Side-chain swaps in a nanobody against a HEPN domain protein

The target is a SAV-6107-like HEPN domain-containing protein from unclassified Candidatus Rokubacteria, or possibly one domain of it: MRDRLRVVDRSLKDATVTAISDDLRFQTAYEAALQLATIVLAAAGYRSTAQRGHHWVAFEALAEILGPDHREVADYLQQAKDKRHRSHYDAVGEIAESEVKELVVEVRKLKSTVLGWLRQRYPRLAP

The starting binder is a nanobody (VHH) of 120 residues: QVQLQESGGGSVQAGGSLRLSCVASGSISRVFLMDWYRQAPGKQRELVAGISRGGRTQYGDFVKGRFTISRDNAKNTVYLQMDSLKPEDTAVYYCAALVTDGDGELHDYWGHGTQVTVSS

This is the structural model for those sequences.
């Protein structure tokens, strides 16, 4: 739990480094989002990851566990997943800096949501 | 405990269609996700399609509009309509579900698989 949160904090910090490409910054912020979803799944008792470790499952389960008020952020992350996938295969430089900044803001909001949720439901796991 | 049973597999010629069904039974509290995966000999298992409780869907890139996933929440059943089948679609197709048990914990369940064979 705490190790994953340290990875989230490091990834969010690294995504603000303007010396690297916006595509890499986006990928780094995206990995933070995936770690946050993984934290929620693990805290809710998700026991099997081998055959269901793909990113779509993580973000759909996030919405189901956190509840309907968080459907919009889950949908946004599904769109970020698709954008990351296309960036890998279509063309270099498809990610604008504004998209990086937006993702970083949304992932920071998600971090606050996840920490608040842990504090309420699983206070022993909260930092 | 939850059990998943696939049906509807079989042999068809290229260009044909099949409809797979998967029924979840047992001590079911809530089904978040139901998915279809496939595995051909010598290949890794891959996502074919998934559907959430709210009806949101995801498809594997290779599907390209040929398959449609749907679910009947009242029957705890998921369907996969497969059209325009190609020999490359030959595989064992597995149903999977992410389910909350009575304690509120999430569990993965997998079916036994159903064979789909598409001949030239």
């Amino acid at each position: 739990m705490r190790d994953r949160l340290r990875v989230v904090d490091r990834s969010l910090k690294d995504a603000t480094v303007t010396a690297i490409s916006d595509d890499l910054r986006f990928q780094t912020a995206y990995e933070a989002a995936l770690q946050l979803a993984t934290i929620v799944l693990a805290a809710a008792g998700y026991r099997s990851t081998a055959q269901r470790g793909h990113h779509w499952v993580a973000f759909e389960a996030l919405a189901e566990i956190l509840g309907p008020d968080h459907r919009e952020v889950a949908d946004y992350l599904q769109q970020a997943k698709d954008k990351r996938h296309r960036s890998h295969y279509d063309a270099v430089g498809e990610i604008a800096e504004s998209e990086v900044k937006e993702l970083v803001v949304e992932v920071r909001k998600l971090k606050s949501t996840v920490l608040g949720w842990l504090r309420q439901r699983y206070p022993r796991l909260a930092p | 405990q939850v059990q998943l049973q696939e049906s509807g597999g079989g042999s068809v010629q290229a260009g044909g269609s099949l409809r797979l069904s998967c029924v979840a039974s047992g001590s079911i509290s809530r089904v978040f996700l139901m998915d279809w995966y496939r595995q051909a000999p010598g290949k890794q298992r891959e996502l074919v399609a998934g559907i959430s409780r709210g009806g949101r869907t995801q498809y594997g890139d290779f599907v390209k509009g040929r398959f449609t996933i749907s679910r009947d929440n009242a029957k705890n059943t998921v369907y996969l309509q497969m059209d325009s089948l190609k020999p490359e679609d030959t595989a064992v197709y597995y149903c999977a579900a992410l389910v909350t048990d009575g304690d509120g914990e999430l569990h993965d369940y997998w079916g036994h698989g159903t064979q789909v064979t598409v001949s030239s």

The site is largely helical. It offers nonpolar target side chains such as Y46, W56, V57 and I65, along with acidic E60 and E64 and basic R52, R71 and K81. The nanobody meets it with all three binding loops (CDR1, CDR2 and CDR3) and part of its framework. Residues are numbered sequentially along each chain, with no antibody numbering scheme.

All structures and effects here are computed, and none has been confirmed by experiment. Each round makes a swap in the baseline, the best design so far, and is judged against it.

What happens with D108H in CDR3? The binder's D108 forms a salt bridge with target R52 and hydrogen bonds with target Y46 and S48. Predicted affinity decreases, and the starting design remains the baseline. The variant cannot be placed reliably on the target, so its contacts are unknown, but histidine lacks the negative charge that probably makes aspartate a good partner for R52.

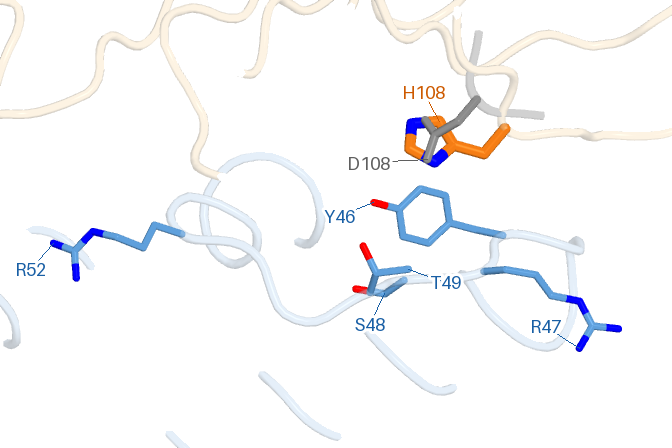
D108H, with the old side chain in gray, the new one in orange, and target Y46, R47, S48, T49 and R52 in blue. Here and below, any dashes link polar atoms that lie close in one sampled model; the description keeps to bonds found in a majority of the models.

How does S52K fare in CDR2, where the binder's serine only grazes target W56, E60 and E64? The modelled interaction gets much weaker, with no dependable binding arrangement. A lysine near glutamates looks attractive on paper, but there may be too little room here for so long a side chain.

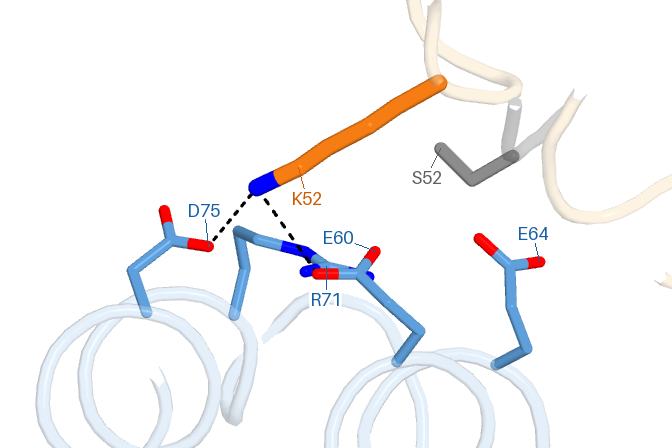
S52K beside target E60, E64, R71 and D75.

What does F32L do in CDR1, where the phenylalanine rests against target E64? Predicted binding is essentially unchanged, and the baseline keeps F32. Leucine lies against E64 too, which suggests that in this design a smaller nonpolar side chain can cover much the same surface.

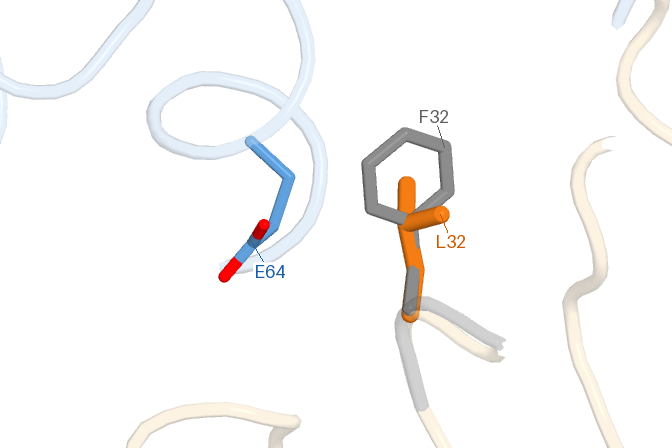
F32L next to target E64.

The binder's L33, also in CDR1, sits against target W56, V57 and E60. What follows from L33H? The variant is a far poorer predicted binder and is set aside. Its position on the target is uncertain, but a flat, polar imidazole is probably a bad substitute for leucine on the hydrophobic patch of W56 and V57.

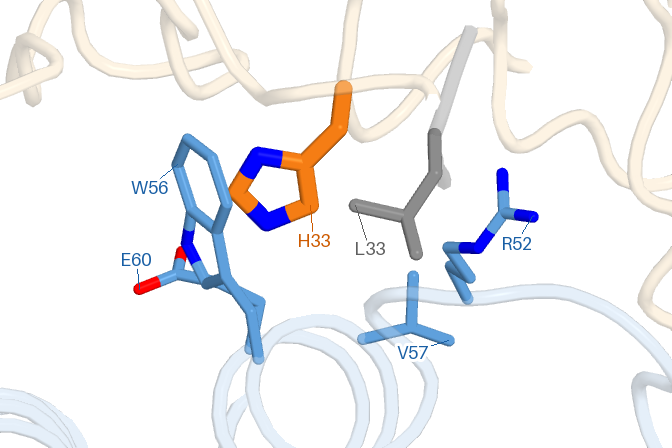
L33H among target R52, W56, V57 and E60.

And what of L33D, which replaces the same leucine against target W56, V57 and E60? Predicted affinity again decreases sharply, and no reliable complex emerges. Aspartate would remove nonpolar surface and bring a negative charge near E60, either of which could account for the loss.

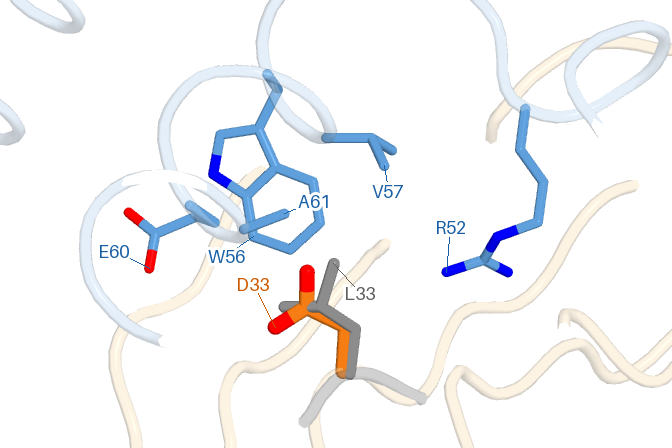
L33D laid onto the earlier design's pose, with target R52, W56, V57, E60 and A61.

How does the design respond to R56K in CDR2? The binder's arginine lies along target E60 and R71, despite sharing the charge of R71, and makes a salt bridge with target D75. The predicted effect is strongly negative, leaving no trustworthy contacts to inspect. Since lysine keeps the charge, the likely loss is arginine's reach and its flat guanidinium group, which can stack and donate hydrogen bonds in several directions.

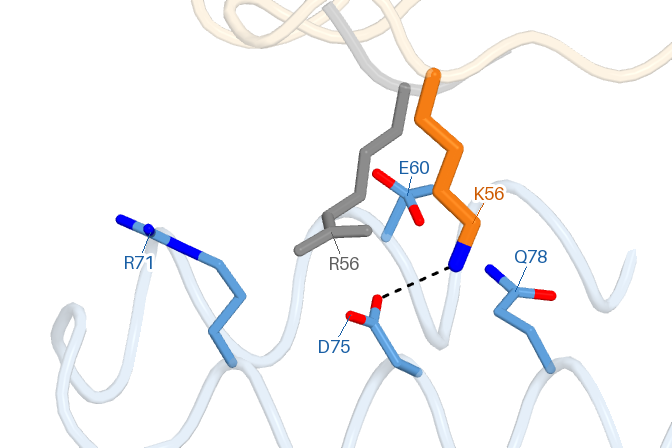
R56K with target E60, R71, D75 and Q78.

What does the same exchange do nearby as R53K, where the binder's arginine forms a salt bridge with target E64? Predicted binding is improved, and R53K enters the baseline. Lysine keeps the salt bridge. Elsewhere, binder Y37 gains contact with target Q51, while binder D108 loses its hydrogen bond to target Y46. These shifts do not clearly explain the gain, though the shorter side chain may let the nanobody settle a little differently.

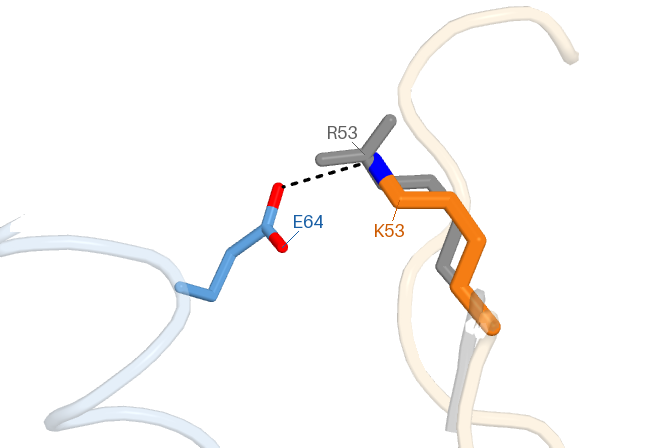
R53K facing target E64.

The binder's G50, in CDR2, just brushes target W56. What comes of G50Y? The modelled interaction gets far weaker, so glycine stays. The variant has no well-defined placement. A plausible reading is that the absence of a side chain leaves room for W56, and a tyrosine ring crowds that space.

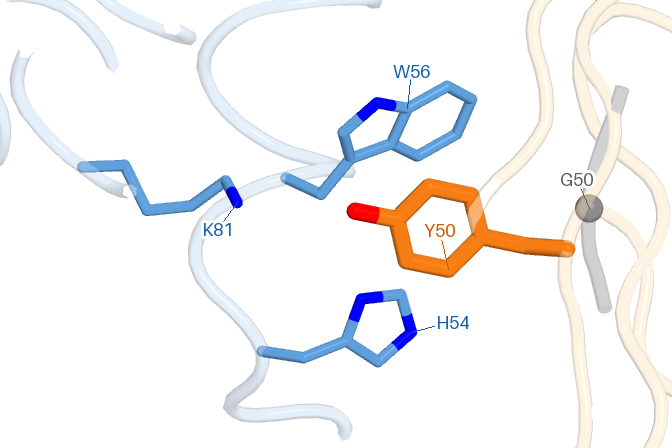
G50Y near target H54, W56 and K81.

What does F32L do now that the baseline carries K53 and the phenylalanine contacts target A61 as well as E64? This time predicted affinity decreases, and F32 is retained. Leucine makes no consistent contact with the target, binder K53 loses its salt bridge to E64, and binder Y37 shifts from target Q51 to H54. A salt bridge from binder R56 to target D75 and a hydrogen bond from binder Q58 to target W56 appear, but evidently do not compensate. The ring seems to matter more alongside K53, so a swap that is neutral in one background need not be neutral in another.

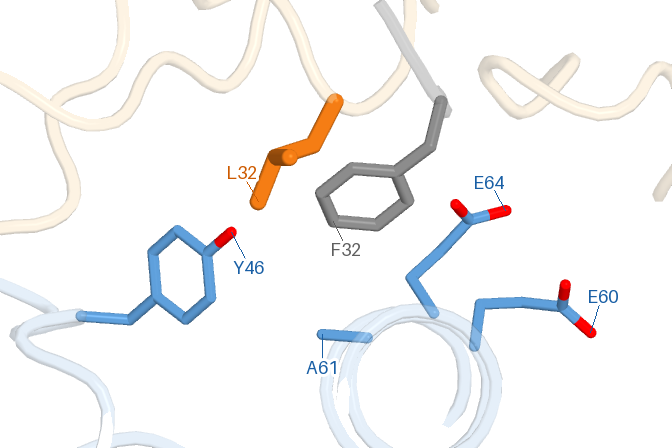
F32L with target Y46, E60, A61 and E64.

What is the effect of G104R in CDR3, where the glycine lightly touches target A44, R121 and Y122? Predicted binding is greatly reduced, and the complex cannot be modelled with confidence. Arginine may be repelled by R121, or the loop may need a backbone shape that only glycine adopts easily.

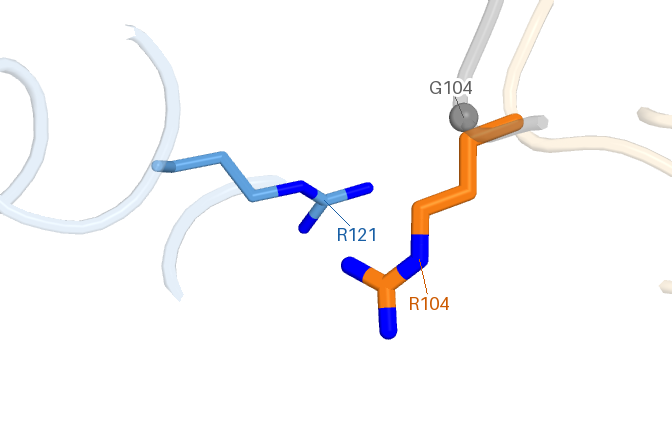
G104R laid onto the earlier design's pose, beside target R121.

The binder's A97, in CDR3, has only marginal contact with target R52. How does A97V compare? Predicted affinity stays about level, and the swap is not carried forward. Valine likewise only skims R52, while binder F32 picks up contact with target E60. The added methyl groups appear to be tolerated without finding much to do.

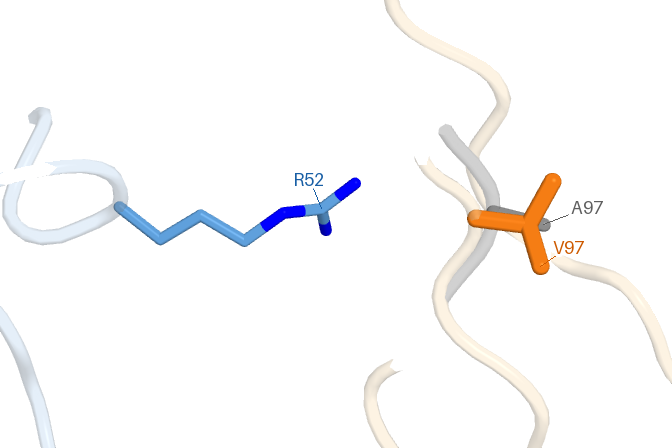
A97V next to target R52.

What happens with L106Y in CDR3? The leucine nestles against target Y46 and I65, and its backbone forms a hydrogen bond with the backbone of target A44. The result is a much poorer predicted binder, whose position on the target is unresolved. Tyrosine is probably too long and rigid for this nonpolar spot, and making room for it could also pull the backbones apart.

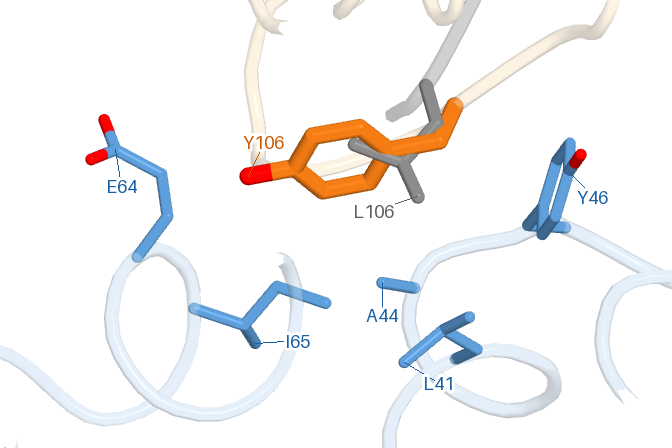
L106Y among target L41, A44, Y46, E64 and I65.

How does L33V fare, given that the baseline's leucine lies against target W56 and V57? The modelled interaction gets weaker, and leucine is kept. Valine still reaches W56 but not V57. Binder S52 and K53 gain contact with target E60 and E64 respectively, while binder Y37 leaves target Q51 and binder Q58 loses its hydrogen bond to target K81. The penalty is milder than with histidine or aspartate, which suggests that valine has suitable chemistry but too little reach.

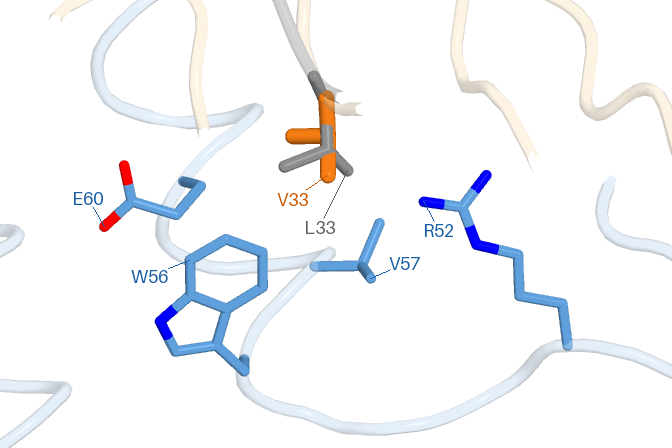
L33V with target R52, W56, V57 and E60.

What follows from the charge reversal E105R in CDR3? The glutamate pairs with target R47 in the starting design, but in the present baseline it merely grazes target A44. Predicted affinity increases, and E105R joins R53K in the baseline. Arginine lies more fully against A44, and binder T100 gains packing against target E64. No new salt bridge appears, so the benefit may come from closer seating of the loop.

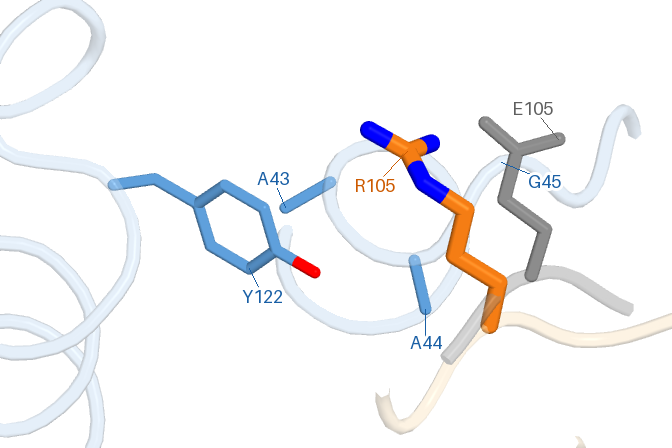
E105R beside target A43, A44, G45 and Y122.

The binder's Q58, in CDR2, contacts target H54 and W56 and forms a hydrogen bond with target K81. What does Q58K do? The predicted effect is negative, so glutamine remains. Lysine still touches W56, but it loses H54 and puts a positive charge close to K81, and binder T100 loses a hydrogen bond to target E64. Trading a hydrogen-bond acceptor for a repelling charge is the likely cost.

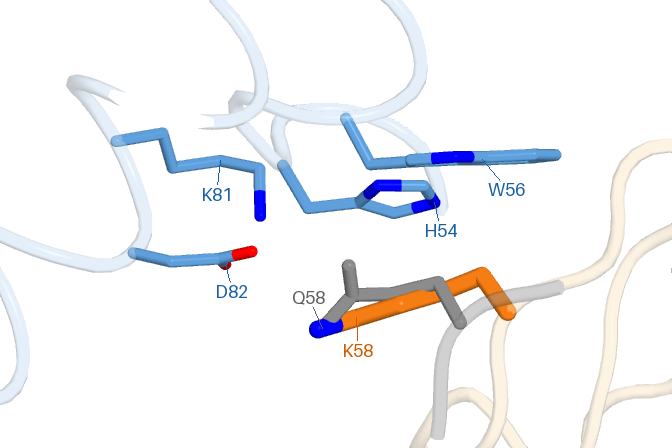
Q58K near target H54, W56, K81 and D82.

What about R30S in CDR1, where the arginine has no persistent contact with the target? Predicted binding is reduced, and the swap is dropped. Serine brushes target E64 and binder F32 gains contact with target E60, but binder L33, L47 and T100 lose their packing against target E60, H54 and E64 respectively. The contacts of position 30 itself do not explain this, and an indirect effect on loop shape or on attraction to the acidic patch is possible.

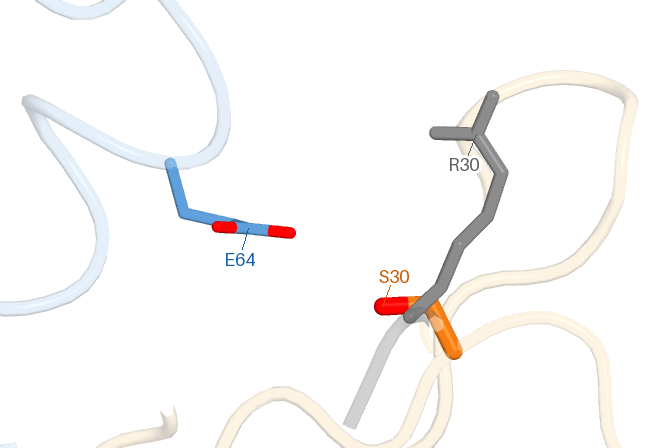
R30S with target E64.

How does L33S turn out, with the leucine now resting on target W56, V57 and E60? Predicted affinity decreases steeply, and the variant finds no convincing placement. Serine is both small and polar, so it probably leaves the patch uncovered. Together with histidine, aspartate and valine, it points to a need for a nonpolar side chain of about leucine's length.

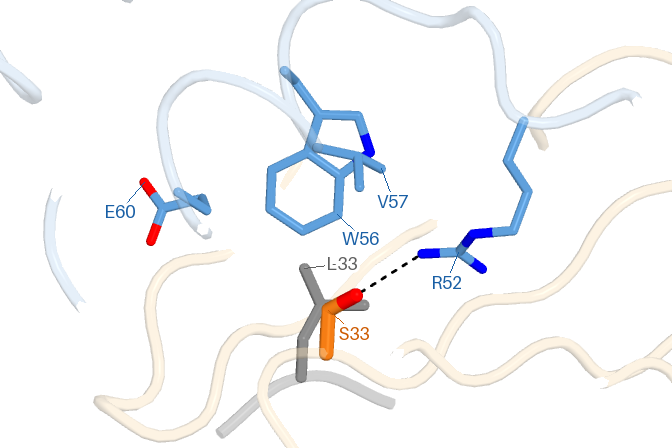
L33S among target R52, W56, V57 and E60.

What comes of T100L in CDR3, where the threonine touches target E64 and forms a hydrogen bond with it? The modelled interaction gets stronger, and T100L is added to the baseline. Leucine gives up the hydrogen bond but stays against E64 and extends to target I65. Binder R105 gains a hydrogen bond to the backbone of target A43, and binder L106 gains packing against target A44. Broader nonpolar contact and a snugger CDR3 probably outweigh the lost polar bond.

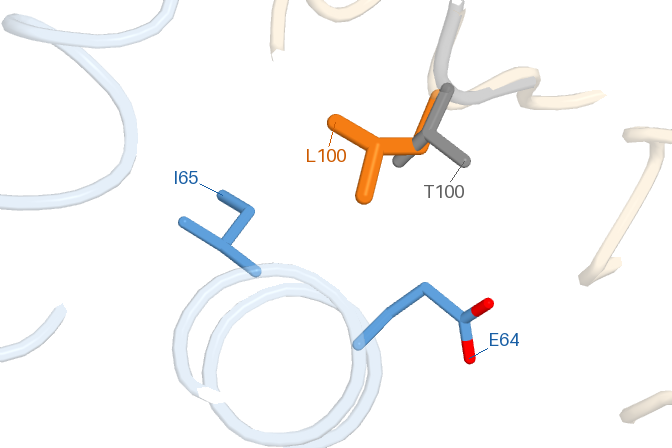
T100L beside target E64 and I65.

The best design overall carries R53K, T100L and E105R. It is a far better predicted binder than the start, although its modelled interface is only moderately confident. Its sequence is: QVQLQESGGGSVQAGGSLRLSCVASGSISRVFLMDWYRQAPGKQRELVAGISKGGRTQYGDFVKGRFTISRDNAKNTVYLQMDSLKPEDTAVYYCAALVLDGDGRLHDYWGHGTQVTVSS

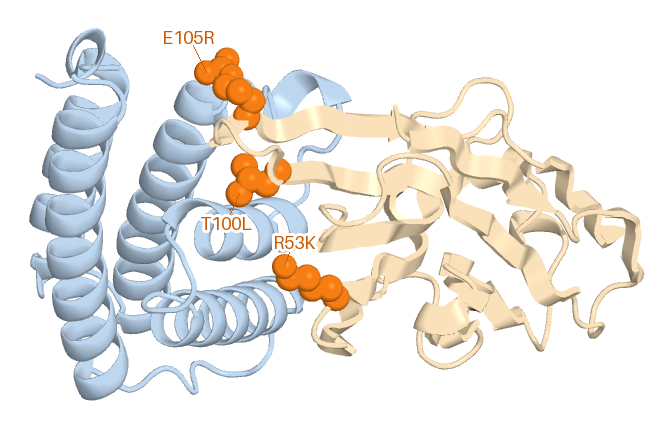
The whole final complex, with the target in pale blue, the binder in pale orange and the side chains that differ from the start as orange spheres.

Against this target, the predictions favor well-fitted nonpolar side chains on two patches. Binder L33 covers the area around target W56, where polar replacements cost most and even valine falls short. In CDR3, L98, L100 and L106 between them cover target L41, A44, Y46 and I65, with the L106 backbone bonded to that of A44. Phenylalanine is the safer choice at binder position 32, against target A61 and E64.

Around these patches, the predictions favor specific polar partners. Binder D35 and D108 pair with target R52, which framework Y37 and W110 also contact, though of these only D108 is tested by a swap. Lysine is preferred at binder position 53, facing target E64, whereas arginine is preferred at 56, beside target E60 and R71, and at 105, along target A43 and A44. Neutral Q58 on the binder suits target K81, and binder R30 is worth keeping despite its lack of steady contact.

The changes to avoid in the binder are large side chains at G50, S52 and G104, tyrosine at 106, a positive charge at 58, loss of the acid at 108, and a shorter or more polar residue at 33. Even conservative swaps need checking in place, since arginine to lysine improves predicted binding at position 53 and greatly reduces it at 56.